Scientist: The target is a tetratricopeptide repeat protein from Spirulina: MATRESLFLAYGEKQRLEQLAPLRMAMAANYLALGNGEQASELYQQAFTLAWAAQQYAYAGDALDALAALYSDYGQIDEAINLYQERIKAAQYAYDRYAVMETYDRIAQLHRRQGNYTAALNALRSGREVALELGHREGYFEEAMELVIQEQFEGN

Here is the starting minibinder: MKKFIKSTLDTIAKELNEIVREPGLSDDAKEEIISIVRDIIDSFDDIFPNDPEIQKQVDILRDIYNKAVEEIK

The two are predicted to dock like this:
Amino acid sequence: MATRESLFLAYGEKQRLEQLAPLRMAMAANYLALGNGEQASELYQQAFTLAWAAQQYAYAGDALDALAALYSDYGQIDEAINLYQERIKAAQYAYDRYAVMETYDRIAQLHRRQGNYTAALNALRSGREVALELGHREGYFEEAMELVIQEQFEGN
Amino acid sequence: MKKFIKSTLDTIAKELNEIVREPGLSDDAKEEIISIVRDIIDSFDDIFPNDPEIQKQVDILRDIYNKAVEEIK
Repeated sequence: MATRESLFLAYGEKQRLEQLAPLRMAMAANYLALGNGEQASELYQQAFTLAWAAQQYAYAGDALDALAALYSDYGQIDEAINLYQERIKAAQYAYDRYAVMETYDRIAQLHRRQGNYTAALNALRSGREVALELGHREGYFEEAMELVIQEQFEGN
Repeated sequence: MKKFIKSTLDTIAKELNEIVREPGLSDDAKEEIISIVRDIIDSFDDIFPNDPEIQKQVDILRDIYNKAVEEIK
């Protein structure tokens, strides 16, 4: 009989719910390094679900981050943006304001790549608000907004 | 996000069905996996108690979980 890769990697002792998501994250990274993005994507989706079930919101956010990066690499930019928006929700559950700030920047960069300058500026404004709360990287967002405005005018 | 949760819960349900029927797997190993599935069901009952789309998928898994518990008694 053909063996299948199981969600429960071992039929043995010492399996707990909280161990499944980190293991799936590691497995996904290995498949990604081997160039198998399809399998990596499936494992990251499983990691997200298992992390959410285990209330491991940092792992859930990391899985979404990895999925969004994969979708962006495959040219599925709209899907990547949607996943980064879900990543922000997970970061809020994890009380990770730095991740929220960084994810707004990633959303802005994807919008910028598509020429969606209004959406890019909106994301940068949101990131700047978090940067102000943190007292960190406010100047980066101000400079990024200036560059996007310049690109928008040059496209006239 | 719901798409990822639904797909994963569907996979868990299919694997639980297979595990219950695996003749080379000990009852202790089956009970360990069944306990993890119970924790997953309980977690999504707490997290998405009023989401009918998620609860429909959780209900499918719960039915398979209940059968699995009964079959190893």

How does it sit?

Colleague: Two binder helices lie against the target's N-terminal loop, around F8, and its helical surface, around T49 and W52. All structures and outcomes here are computed predictions, so experiments might disagree.

Scientist: Binder M1 rests on target F48 and E86, and binder E32 hydrogen-bonds to target Q15's backbone. Should we expect M1P+E32K to improve binding?

Colleague: No, expect a decline. Proline keeps both contacts, while lysine trades the hydrogen bond for contact with target E13. That loss may matter, but either mutation could be responsible.

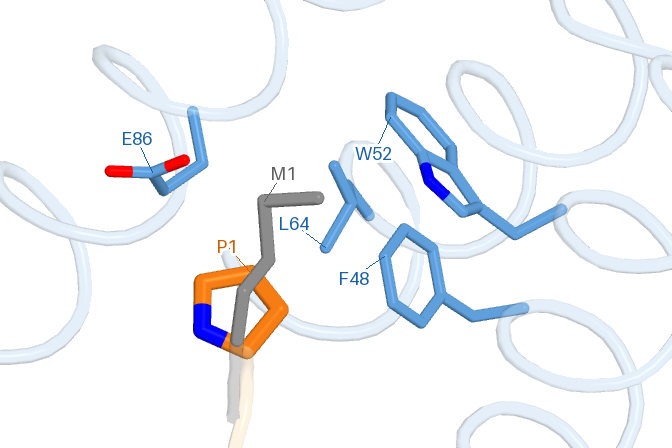
M1P is shown with target F48, W52, L64 and E86 (old side chain gray, new orange, target blue). Each close-up shows one of several predicted models, with close polar atoms joined by dashes; some don't hold up in repeat predictions, and the text doesn't count them.

Scientist: With E32N alone at that hydrogen-bonding position, is binding preserved, improved or reduced?

Colleague: Improved, in the prediction, so this becomes the template. Asparagine keeps the backbone bond and adds packing against target K14 and Q15. A shorter, neutral side chain may fit this loop more closely.

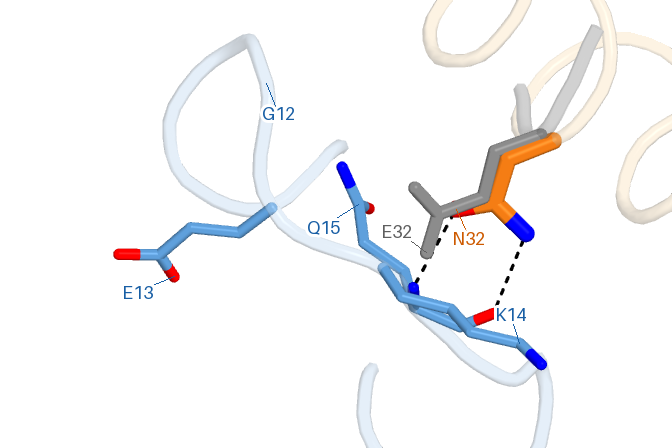
E32N is shown with target G12 through Q15.

Scientist: In the binder's second helix, S43 touches target A53 and hydrogen-bonds to its backbone. Does S43W make a weaker binder?

Colleague: Yes, it is predicted to be much weaker, with no reliable bound arrangement. The large, rigid ring probably lacks room.

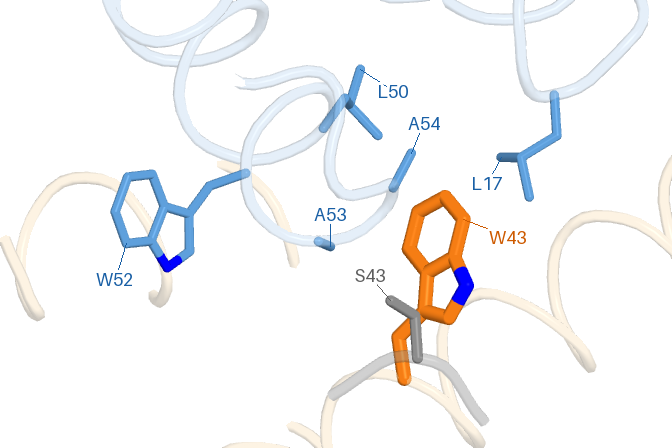
S43W is shown with target L17, W52 and A53.

Scientist: Binder F44 lies against target T49 and A53. Is F44Y better, worse or the same as the template?

Colleague: Far worse, by prediction, and its placement is uncertain. The added hydroxyl may crowd the site or be buried without a partner.

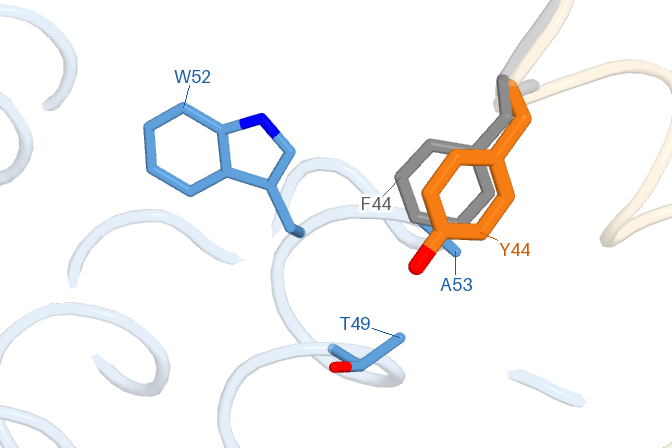
F44Y is overlaid on the template's pose beside target T49, W52 and A53.

Scientist: In the first helix, binder F4 nestles among target Q45, F48, L64, L67 and L83, while binder S7 grazes target Q45. Is the effect of F4Q+S7T on affinity positive, negative or null?

Colleague: Strongly negative, as modelled, with no convincing complex. Putting a polar amide in that largely hydrophobic pocket is the likelier cause, though the mutations aren't separated.

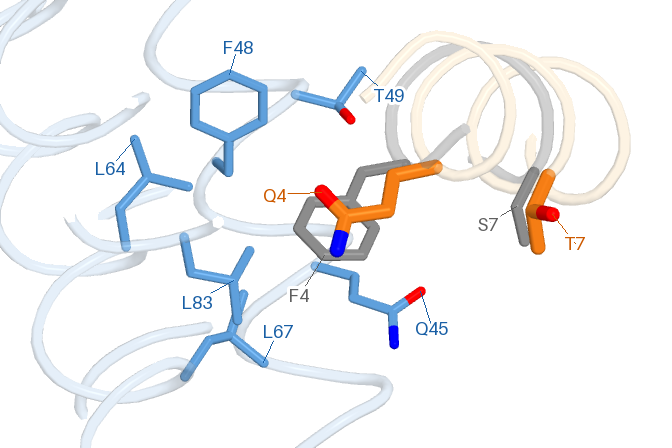
F4Q+S7T is overlaid on the template's pose beside target Q45, F48, L64, L67 and L83.

Scientist: Binder I5 contacts target F48 and T49, and binder I47 contacts target W52. Could I5V+I47Y weaken the interaction?

Colleague: Yes, severe weakening is expected. Valine only brushes target T49, tyrosine moves to hydrogen-bond with target Q55, and binder L25 loses target Y11. Reduced hydrophobic packing may outweigh the new bond.

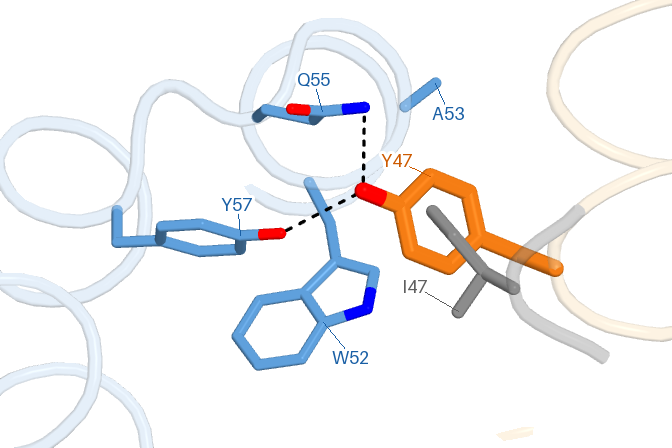
I47Y is shown with target W52, A53, Q55 and Y57.

Scientist: Binder N32 meets target K14 and Q15, and binder I33 touches target F8. Should we expect improvement from N32H+I33W?

Colleague: No, expect a decline. Histidine retains the backbone bond, but tryptophan leaves target F8 and only skims A10 and Y11. Binder contacts with target S6 also disappear, so the bulk may displace the loop.

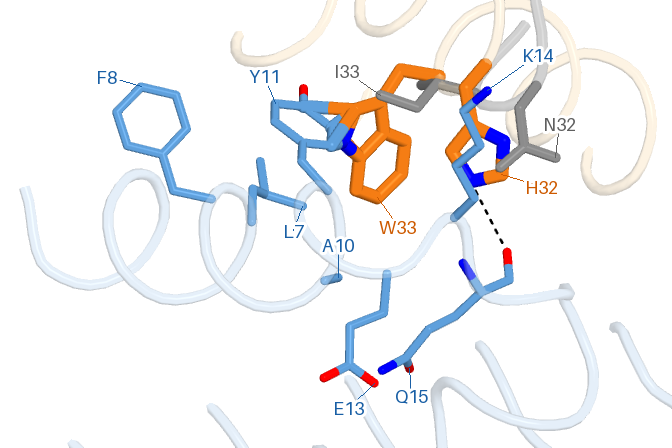
N32H+I33W is shown with target F8, A10, Y11, K14 and Q15.

Scientist: Binder F4 fills its pocket, and binder T11 touches target L7. Does F4N+T11V preserve, improve or reduce binding?

Colleague: Predicted binding is greatly reduced, without a dependable pose. This again suggests the pocket needs a hydrophobic occupant, although T11V could contribute.

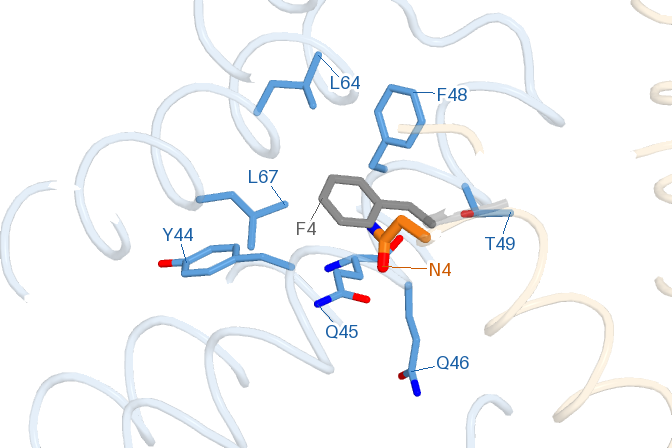
F4N is overlaid on the template's pose beside target Q45, F48, L64 and L67.

Scientist: Back at binder N32 and I33, beside target Q15 and F8, does N32I+I33L make a weaker binder?

Colleague: Yes, far weaker as computed, and it cannot be placed reliably. Isoleucine's side chain cannot hydrogen-bond, and leucine's different branching may fit poorly.

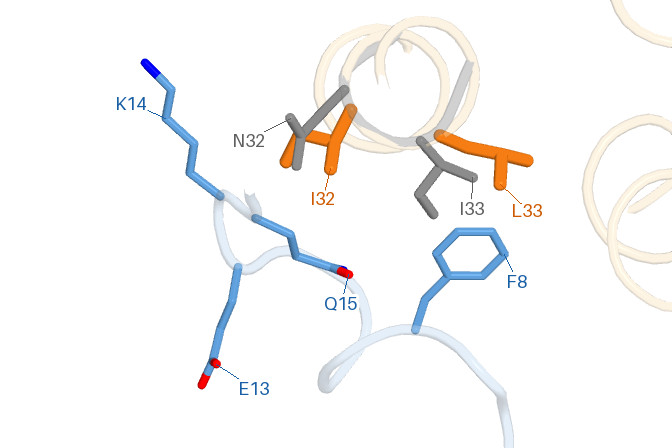
N32I+I33L is overlaid on the template's pose beside target F8, K14 and Q15.

Scientist: Binder loop residue E22 has no consistent target contact. Is E22F better, worse or the same?

Colleague: Much worse in the prediction, with no trustworthy pose. The contacts don't explain this.

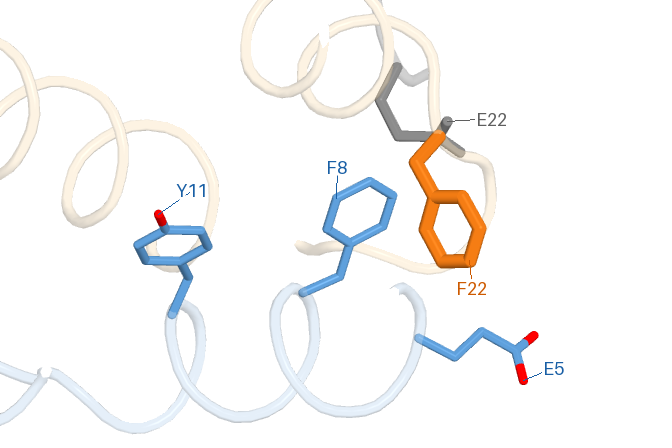
E22F is shown with target E5, F8 and Y11.

Scientist: Binder S7 grazes target Q45, and the binder's own F48 lightly touches target W52. Is the effect of S7P+F48L positive, negative or null?

Colleague: The predicted effect is strongly negative. Leucine still brushes target W52, but proline makes no lasting contact, and binder I5, T11 and I12 lose packing. Proline probably distorts the first helix.

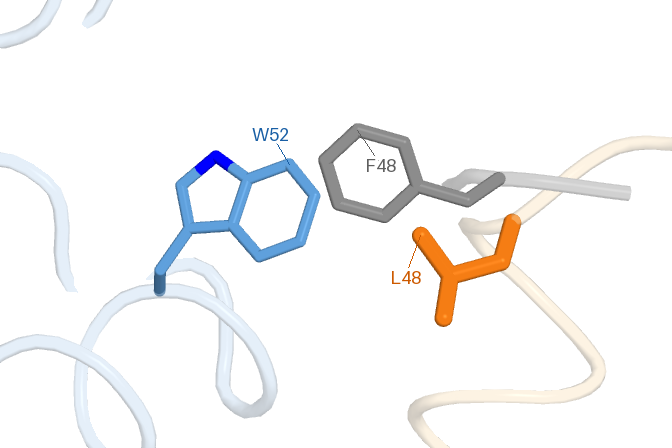
Binder F48L is shown with target W52.

Scientist: Binder A29 and D39 just reach target G12 and L17, respectively. Could A29K+D39E weaken the interaction?

Colleague: Unlikely; it is predicted to strengthen it, and becomes the template. Lysine touches target A10 and hydrogen-bonds to target Q15 and the L9 and E13 backbones. Glutamate lies against target L17, despite the like charge of target E18 nearby. Longer reach may help at either position.

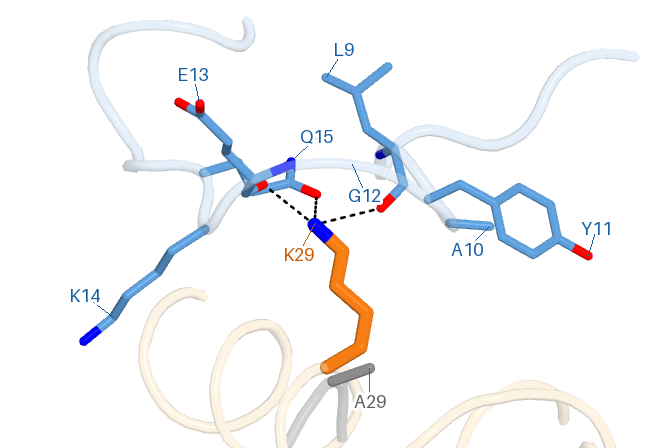
A29K is shown with target L9 through Q15.

Scientist: Binder S7 now lacks a steady partner, while binder N32 touches target K14 and bonds to Q15's backbone. Should S7F+N32Q improve binding?

Colleague: No, expect a large decline. Phenylalanine hardly reaches target Q45, and glutamine keeps the bond. Binder L25 and K29 lose target A10, but that scarcely explains such a drop.

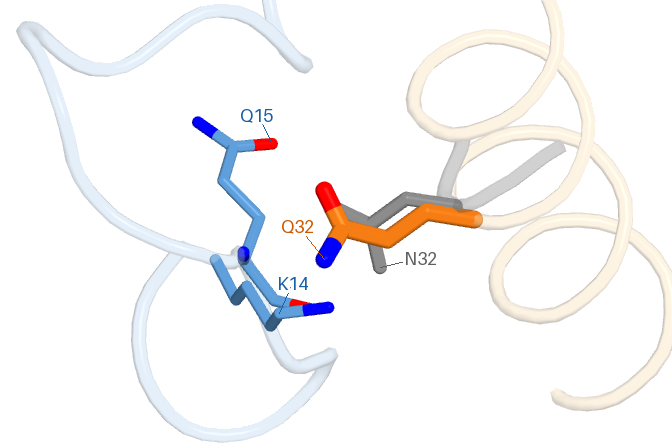
N32Q is shown with target K14 and Q15.

Scientist: Binder M1 sits on target F48 and E86, and binder I47 on target W52. Is binding preserved, improved or reduced after M1L+I47F?

Colleague: Sharply reduced, as modelled. Leucine meets target Q45 and F48, while phenylalanine reaches target F48, W52, E86, K89 and A90. Contacts with target A10 vanish, suggesting that the binder shifts at the loop's expense.

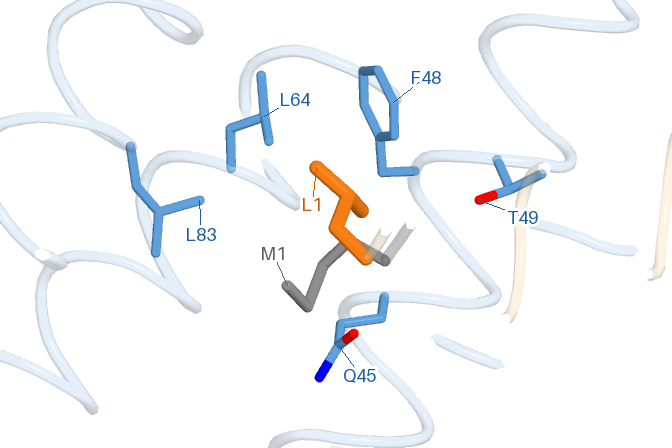
M1L is shown with target Q45, F48 and T49, with the old binder overlaid on the new pose.

Scientist: Binder S43 still bonds to target A53's backbone. Does S43K make a weaker binder?

Colleague: No, predicted binding is about unchanged, and the template stays. Lysine loses the bond but still touches target A53. The bond seems dispensable, and a flexible chain may fit where tryptophan cannot.

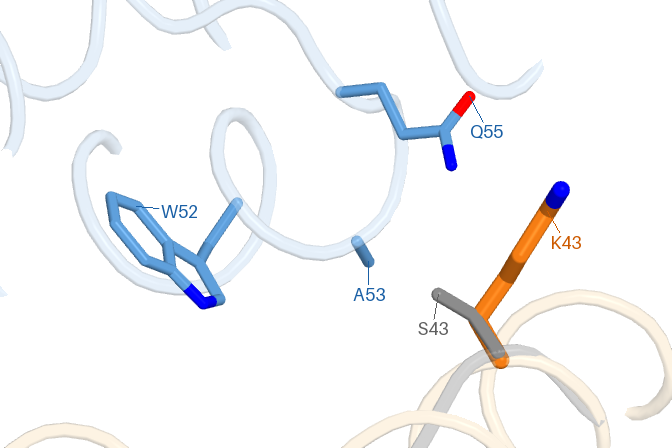
S43K is shown with target W52, A53 and Q55.

Scientist: Binder V37 contacts target F8, and binder E39 contacts target L17, near E18. Is V37Y+E39Q better, worse or the same?

Colleague: Far worse, by prediction. Glutamine removes the like-charge pairing and bonds to the backbones of target Q15 and L17, but tyrosine loses target F8 and the binder's first helix sheds contacts. The ring may be too large.

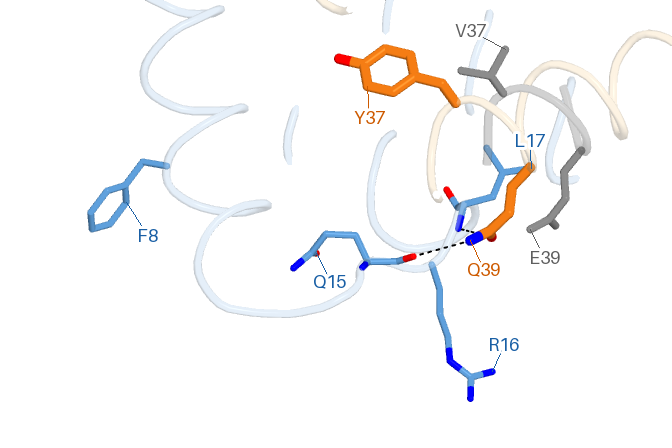
V37Y+E39Q is shown with target F8, Q15, R16 and L17.

Scientist: Binder I33 leans on target F8, and binder I47 on target W52. Is the effect of I33T+I47Q positive, negative or null?

Colleague: Positive, as computed, giving a new template. Threonine keeps the contact, while glutamine hydrogen-bonds to target Y57 and to both the side chain and backbone of target W52. Those bonds plausibly help, though neither mutation is tested alone.

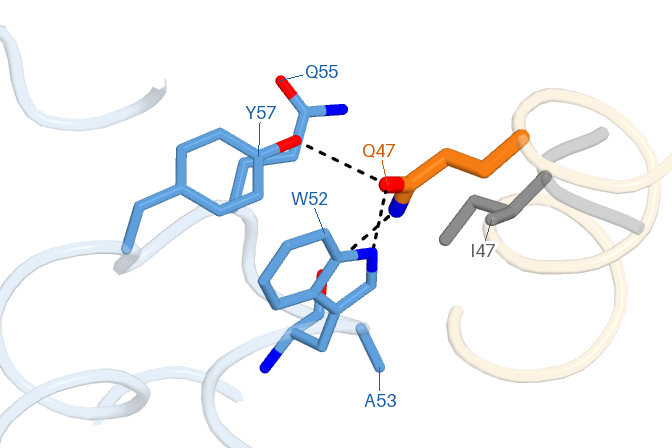
I47Q is shown with target W52, A53, Q55 and Y57.

Scientist: Which design is best overall?

Colleague: That one, carrying A29K+E32N+I33T+D39E+I47Q. It is predicted to bind far better than the start, with a confidently modelled interface: MKKFIKSTLDTIAKELNEIVREPGLSDDKKENTISIVREIIDSFDDQFPNDPEIQKQVDILRDIYNKAVEEIK

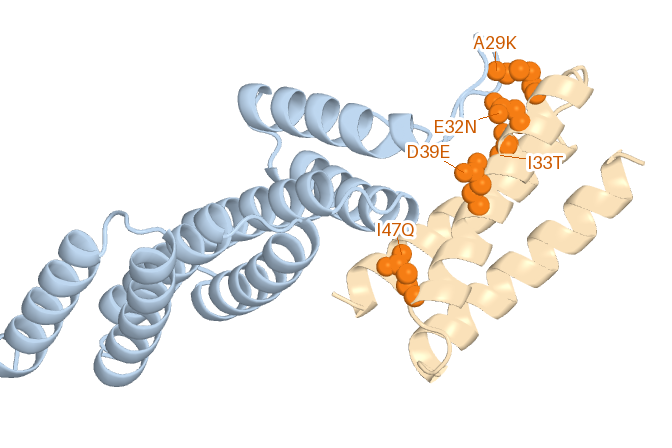
The final complex shows the target in pale blue and the binder in pale orange, with mutated side chains as orange spheres.

Scientist: So what does this target want from a binder?

Colleague: The predictions favor hydrophobic anchors: binder F4 in the pocket around target F48 and L64, binder F44 against target T49 and A53, and compact side chains at binder positions 33 and 37 against target F8. Around these they favor hydrogen bonding, from binder K29 and N32 to the target's loop backbone and from binder Q47 to target W52 and Y57, with binder E39 reaching target L17. Among the gains, only E32N is isolated.

They disfavor tryptophan at binder position 43, tyrosine at 44 and phenylalanine at 22. Paired mutations also argue against polar residues at 4, proline in the first helix, and aromatic rings at 33, 37 or 47.